The target is arylalkylamine N-acetyltransferase-like 2, from Calliphoridae.

Target sequence: MSADDIVIRVVQPHEYEQVVQFIIDHFYRDEPLCSSEPKVVPGETDRADIMECLKGGTSILAMQIKENGEEELVGVNVGVPKDPSSVDKYFKNAEKEGNTKYGQVLKFLGVANRQADLFNRYGVDKLFYSFMSCVTPTCRGRNLGTRLKEELMALAKKLGYKLVTVDCSSFYSARLCKRMGWDVANFIAYSDYKDENGQVVFPNIPPPHEGLTTLAVRV

Starting minibinder: MLSNNYFDGEEILEYLEEMKEELVDLFTEDGQEEAYEFLENLVDEFSGLSVEDFFEDAFMLIDKYKERLFKSEEAFEKFKEVLEKLKEEKEKAQ

Co-folded model of the target and the binder:
């Protein structure tokens, strides 16, 4: 049968609830920061935050077309517009979370983005951020990660953005973006990220994941 | 139907599975699961990789983590020879 039974397109409003549930079911289980002990267990706050991102109309999905013409959601890449105030929001949201694993993750993202200094580094006053990406296990091996990111880049360009960025916590997602030709703007090894007592904040990340890689590509 | 240009790594995984009993003694207690997971993830995530890119990443991972994965330097070298043979076979098929 056709090798391309996958349709990749912009998420529509009537699909938002379906996409939220897909991310809840797949992202947190596989993403190294969320899935390592202690695990992040998504709840109603996470659902609301994902929904708010989707309402911007800046996200891509992949649907597998069944023989009867029905569609099955098999991948998502959530895009989020950002401006220079976005770094402070990481730290603000981390404070609201308190001393939880998710709060520690938000603070880490804030540190990484402050170090990357993307707006000054690339000379832009806005950028398009690849926030969450996941593909179902049954459709891995279909190059969907690359295909979703290519469509996200095309959307960003259409919307007038000059820069697309991502923070990759996994070896595999960072390698994917590097092979797509994205610039490495920052890297923080998990072993180097320590609290005020000198203790590694994320000590349970399994190999081959080594750190948080911030990547960027001009579009 | 699949693109004629994409790398299908499932044959590599099948070969390694067939040799599993011969290879199991090369690994530390945790290393057998972890080494196969590295290779499975490369196959699953990067079906568009060339043969060259796949093996570049595979060799890098097993070498970088060899003390964690393999019982000895000799065990690492033996596993590396298996991967080198598979690379040669896949290059001939291209």
């Amino acid at each position: 049968m056709s090798a391309d039974d996958i349709v990749i397109r912009v998420v529509q409003p009537h699909e938002y609830e379906q996409v939220v549930q897909f991310i809840i079911d797949h992202f947190y289980r596989d993403e190294p920061l969320c899935s390592s002990e202690p695990k992040v267990v998504p709840g109603e706050t996470d659902r609301a935050d994902i929904m708010e991102c989707l309402k911007g109309g800046t996200s891509i999905l992949a649907m597998q077309i069944k023989e009867n013409g029905e569609e099955e959601l098999v991948g998502v890449n959530v895009g989020v517009p950002k401006d220079p105030s976005s770094v402070d929001k990481y730290f603000k949201n981390a404070e609201k979370e308190g001393n939880t694993k998710y709060g520690q993750v938000l603070k880490f993202l804030g540190v990484a983005n402050r170090q990357a200094d993307l707006f000054n580094r690339y000379g832009v006053d806005k950028l398009f951020y690849s926030f969450m990406s996941c593909v179902t296990p049954t459709c891995r091996g279909r190059n969907l990660g690359t295909r979703l990111k290519e469509e996200l880049m095309a959307l960003a360009k259409k919307l007038g953005y000059k820069l697309v960025t991502v923070d990759c916590s996994s070896f595999y997602s960072a390698r994917l973006c590097k092979r797509m030709g994205w610039d490495v703007a920052n890297f923080i090894a998990y072993s180097d990220y320590k609290d005020e007592n000198g203790q590694v904040v994320f000590p349970n990340i399994p190999p081959p994941h080594e750190g948080l890689t911030t990547l960027a590509v001009r579009v | 139907m699949l693109s004629n240009n994409y790398f299908d790594g499932e044959e590599i995984l099948e070969y390694l599975e067939e040799m599993k009993e011969e290879l199991v003694d090369l690994f530390t207690e945790d290393g057998q699961e972890e080494a196969y997971e590295f290779l499975e993830n490369l196959v699953d995530e990067f079906s568009g990789l060339s043969v060259e890119d796949f093996f570049e990443d595979a060799f890098m991972l097993i070498d970088k983590y060899k003390e964690r994965l393999f019982k000895s330097e000799e065990a690492f070298e033996k596993f590396k020879e298996v991967l080198e043979k598979l690379k040669e076979e896949k290059e001939k098929a291209q």

None of these binders has been made or tested; all structures and binding effects are computed predictions.

The first variant carries L49N and is predicted to bind far more loosely than the starting design. Binder L49 sits in the loop between helices 2 and 3 and rests against target R179, whereas the asparagine variant cannot be placed reliably on the target. Arginine offers a stretch of hydrocarbon beneath its charged tip, and in this setting the leucine may be needed to cover it. The starting design remains the current lead.

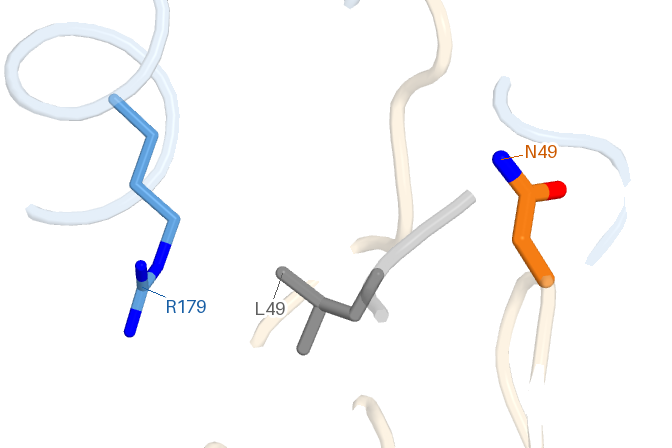
L49N near target R179, with the variant laid onto the earlier pose, the old side chain in gray, the new one in orange and the target in blue. Here and below, any dashes link polar atoms that lie close in one sampled model; the text follows the consensus of the predictions, so the two can differ.

The takeaway for F38Y is that predicted binding deteriorates sharply. F38, on binder helix 2, lies against target P207 and P208, and with tyrosine there no dependable binding mode emerges. The swap adds only a hydroxyl, which suggests that this spot lacks either the room or a suitable partner for a polar tip on the ring.

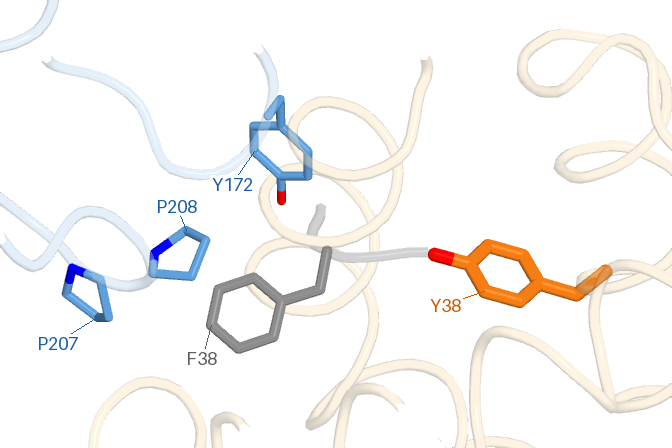
F38Y laid onto the earlier pose, beside target Y172, P207 and P208.

After Y65V, the interface is expected to be much less stable. Y65, on binder helix 3, meets the same two target prolines and forms a hydrogen bond with target E210; the valine variant's position is uncertain. Valine has neither the broad ring that suits a proline surface nor the hydroxyl, so this swap alone cannot say which loss matters.

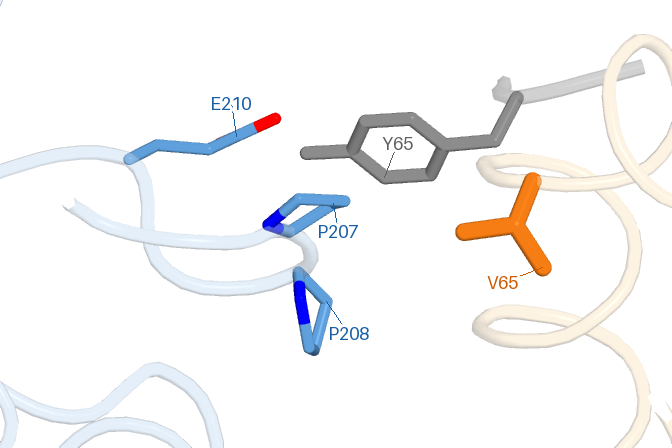
Y65V with target P207, P208 and E210.

F38G likely makes a far poorer binder than the current lead. Glycine removes the ring that covers target P207 and P208, and the model no longer settles on a convincing complex. Lost nonpolar contact is a reasonable explanation, although glycine's flexibility could also weaken helix 2. Phenylalanine stays at position 38.

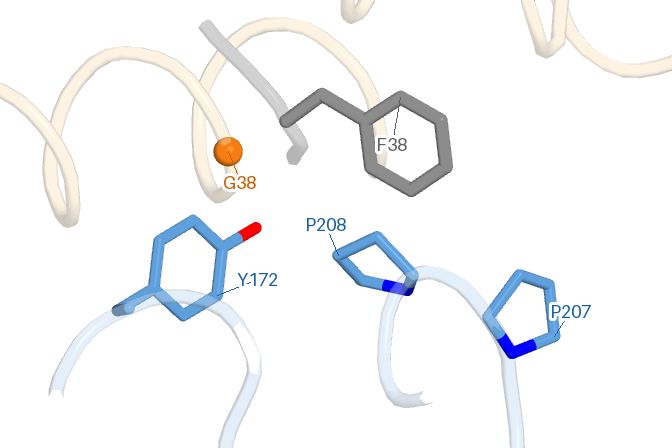
F38G with target Y172, P207 and P208.

The sequence containing L61V is predicted to hold the target much more loosely. L61, on binder helix 3, touches both F171 and P208 of the target, linking a helix to the proline loop. The variant yields no trustworthy arrangement to inspect. Valine is still nonpolar, but it is shorter and less at home in a helix, so it may fail to span the two surfaces.

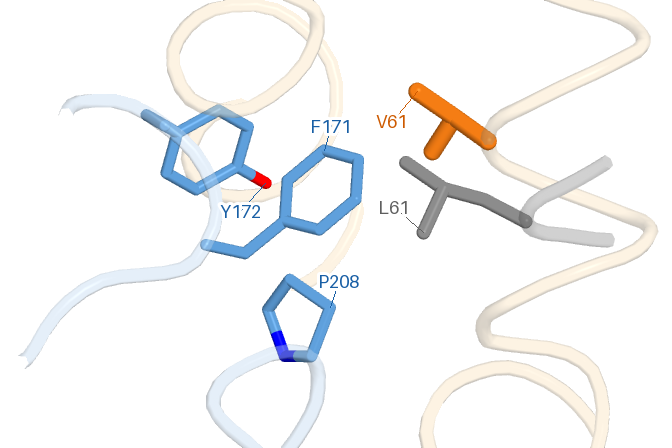
L61V laid onto the earlier pose, among target F171, Y172 and P208.

For E45I, the upshot is that predicted binding improves. E45, on binder helix 2, forms a salt bridge with target R140, while isoleucine instead settles against target Y172 and R175. Next door, binder F46 leaves target Y172 and picks up R179. Covering an aromatic ring is probably worth more here than the ion pair, which must compete with water. The E45I variant becomes the current lead.

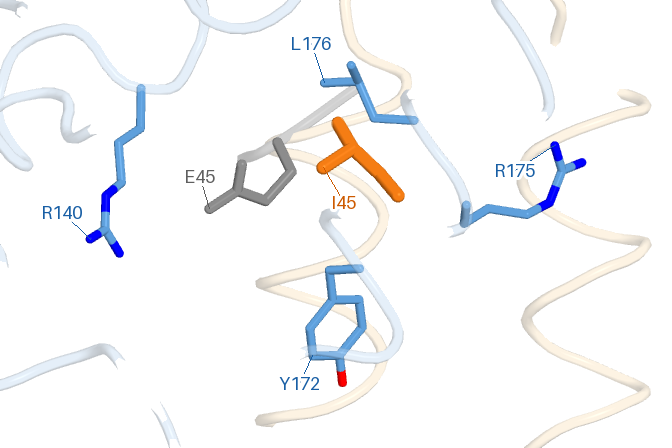
E45I with target R140, Y172, R175 and L176.

With D53Y added, the modelled interface is about as stable as before. On binder helix 3, the aspartate's salt bridge to target R179 gives way to a tyrosine lying against that arginine, and binder E56 takes up the charge pairing. Binder I45 and D57 meanwhile lose close contact with target R175. Gains and losses appear to cancel, and the swap is not kept.

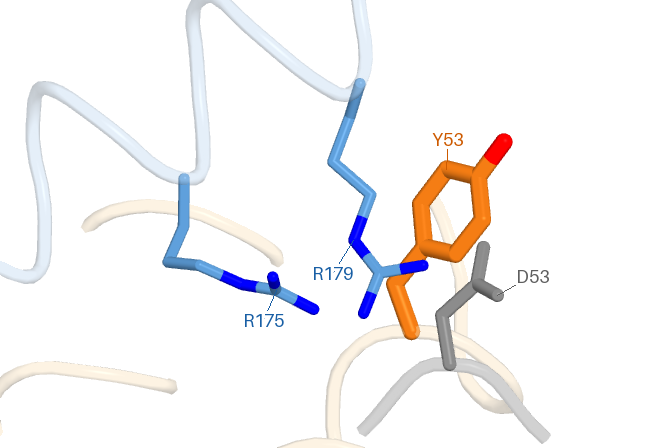
D53Y with target R175 and R179.

D44Y gives what is predicted to be a poorer binder than the current lead. D44, on binder helix 2, both touches target R140 and pairs with its charge; tyrosine keeps only the touch. The binder also shifts, so that its I45 loses target R175 and its F46 moves from target R179 to Y172 and L176. The salt bridge may therefore help hold helix 2 in register.

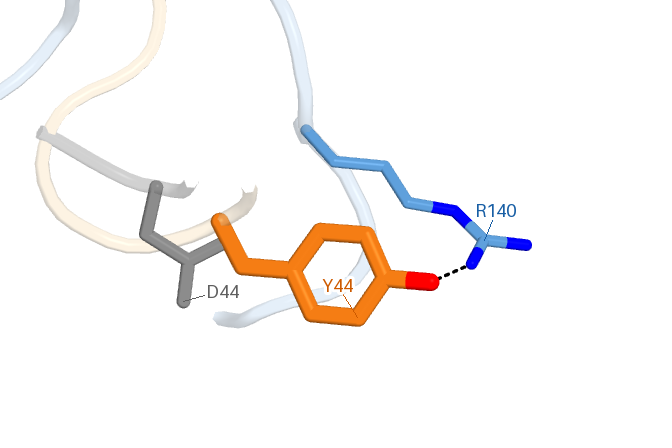
D44Y beside target R140.

The sequence combining N41G, L49N and D53Y is predicted to bind more tightly. On binder helix 2, N41 leans on target Y172, which glycine only grazes. In the loop, N49 gives up the leucine's contact with target R179 and forms hydrogen bonds with target N143 and T146. Binder Y53 lies against R179 while E56 supplies a salt bridge to it. Elsewhere, binder F38 gains a backbone hydrogen bond to target Y172 and binder E40 pairs with target R140, though some contact with target G141 and R175 is lost.

L49N alone is very damaging in the starting design, and D53Y alone is neutral after E45I, so context evidently matters. Perhaps the tyrosine takes over the covering of R179 and frees the loop to find polar partners, but no single swap can be credited. All three join E45I in the current lead.

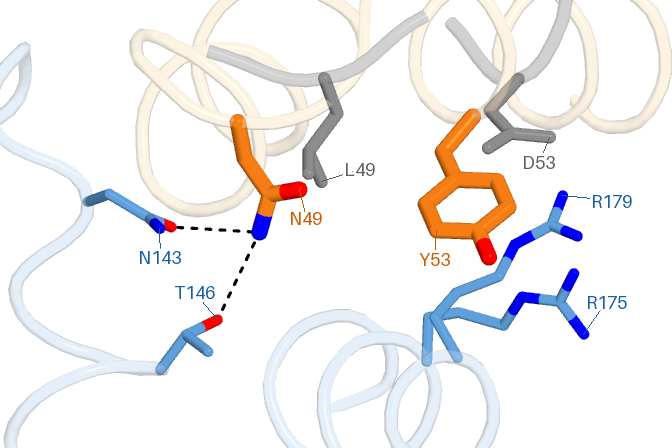
L49N and D53Y with target N143, T146, R175 and R179.

The takeaway for F46Y is that computed binding improves. F46, on binder helix 2, already rests against target R179, and tyrosine preserves that contact while adding a hydrogen bond to the same residue. The gain plausibly comes from giving the hydroxyl a ready partner, something the same swap at position 38 may lack. F46Y is carried forward.

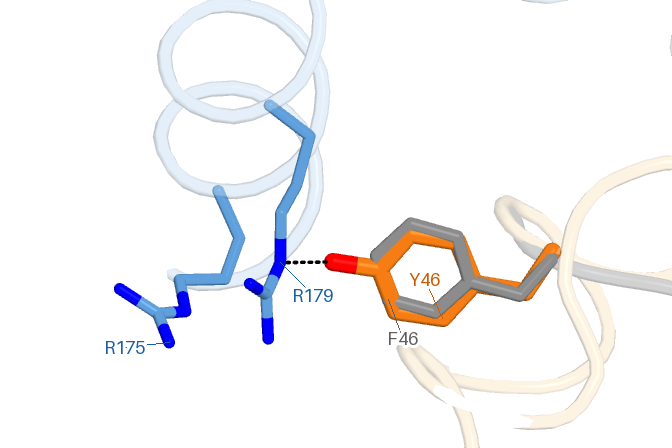
F46Y with target R175 and R179.

After G48I, the interface is predicted to be far less stable. G48, in the binder loop, only brushes target G141 and N143. Isoleucine presses against N143, but binder N49 loses both its hydrogen bond and its close fit to that residue. The added bulk seems to displace a better interaction, and the loop may also need a backbone shape that glycine adopts more easily.

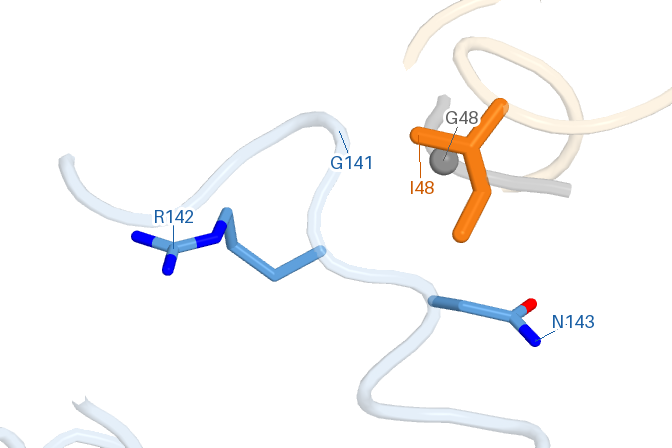
G48I with target G141, R142 and N143.

N4Q, E37W and G41I together are expected to make a much poorer binder than the current lead. Binder position 4, in a loop, has no lasting target contact with either residue, and position 37 on helix 2 merely skims target Y172 before and after. I41 does sit against Y172, and binder S47 and M60 gain contacts with target G141 and R175, respectively. However, the backbone hydrogen bond from binder F38 to Y172 disappears, as does the salt bridge from binder E40 to target R140. Crowding at position 41 is one possible cause, though the swaps are not separated, and none is kept.

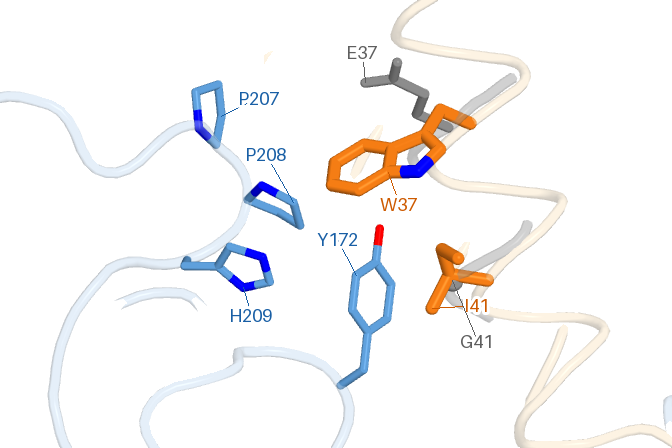
E37W and G41I with target Y172, P207, P208 and H209.

The sequence containing L2V is predicted to bind about as tightly as the current lead. L2, in the loop at the binder's N terminus, touches target S2, whereas valine finds no consistent partner. That contact apparently contributes little, and the lead is unchanged.

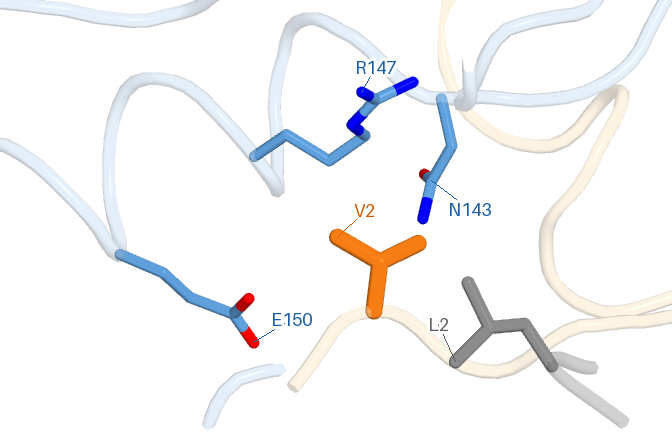
L2V with the old binder laid onto the new pose, showing target N143, R147 and E150.

For Y46R, the result is that predicted binding deteriorates severely. Binder Y46 lies against target R179 and hydrogen-bonds to it; arginine instead bonds to the backbone of target G141, and the binder changes position. A positive side chain is probably unwelcome beside target R175 and R179, and the new bond does not appear to repay the loss of the ring. Tyrosine stays.

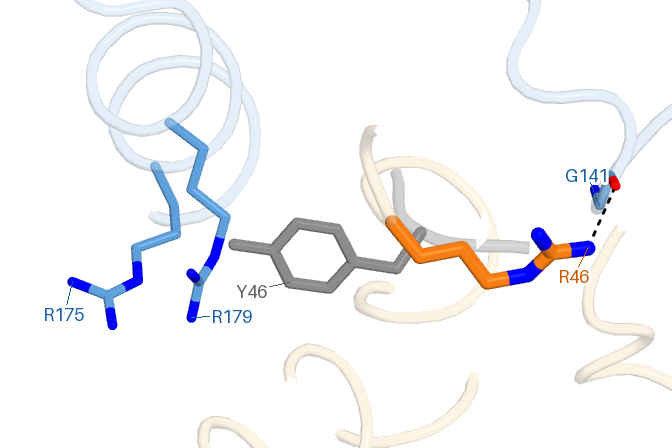
Y46R with target G141, R175 and R179.

The modelled interface after E10L is roughly as stable as before. E10, on binder helix 1, touches target R140 and forms a salt bridge with it, and leucine retains the contact without the charge. Binder E40 and D44 also pair with R140, which may make this glutamate dispensable. The swap is not adopted.

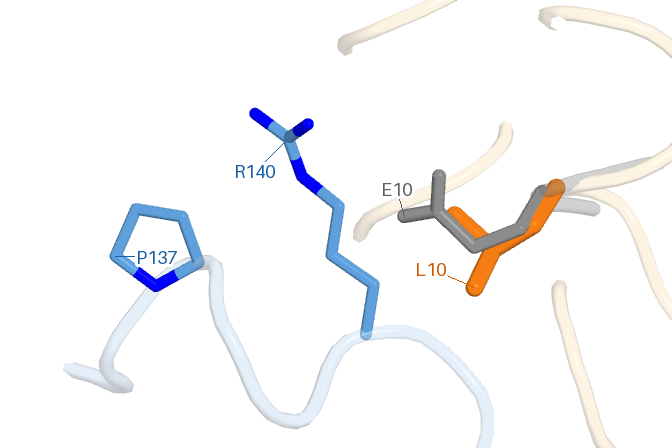
E10L with target P137 and R140.

Y65F yields a binder predicted to be on par with the current lead. In this lead, binder Y65 covers target P207 and P208 without its original hydrogen bond to E210, and phenylalanine covers the same prolines. Set beside Y65V, this suggests that the ring matters and the hydroxyl is optional. The lead keeps Y65.

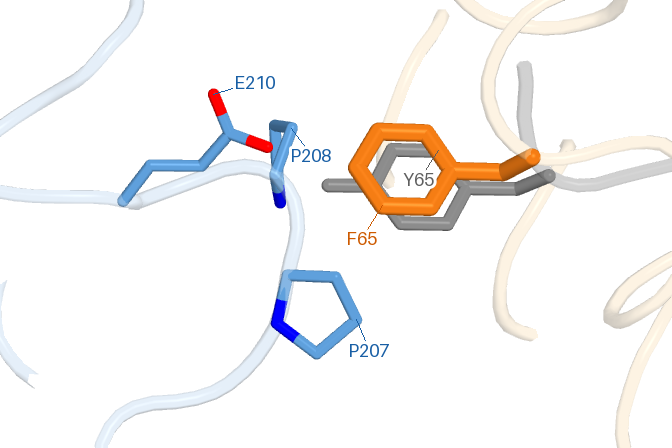
Y65F with target P207, P208 and E210.

The best design overall carries N41G, E45I, F46Y, L49N and D53Y. It is predicted to bind far better than the starting design, and its interface is modelled with confidence.

Final minibinder: MLSNNYFDGEEILEYLEEMKEELVDLFTEDGQEEAYEFLEGLVDIYSGNSVEYFFEDAFMLIDKYKERLFKSEEAFEKFKEVLEKLKEEKEKAQ

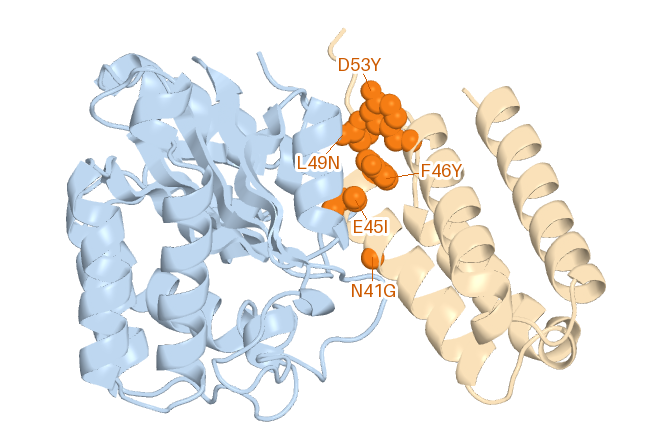
The whole final complex, with the target in pale blue, the binder in pale orange and the side chains that differ from the start as orange spheres.

Against this target, the predictions favor a binder whose helices 2 and 3 present closely fitted nonpolar side chains. Target P207 and P208 are best served by aromatic rings, with phenylalanine at binder position 38 and either tyrosine or phenylalanine at 65. Leucine at 61 spans target F171 and P208, and isoleucine at 45 covers target Y172 and L176.

Around the target's arginines, the favored design mixes rings and acids. Binder Y46 gives target R179 both a surface and a hydrogen bond, with binder Y53, E56 and D57 alongside, while binder D44 pairs with target R140. In the binder loop, glycine at 48 appears to let N49 reach target N143, although that asparagine is favored only in a design that also has G41, I45 and Y53.

The predictions argue against shrinking binder positions 38, 61 or 65 to small side chains, adding a hydroxyl at 38, trading the acid at 44 for a ring, placing arginine at 46, or adding bulk at 48 and possibly 41. Binder positions 2 and 10 tolerate the swaps tried, with little change in expected binding.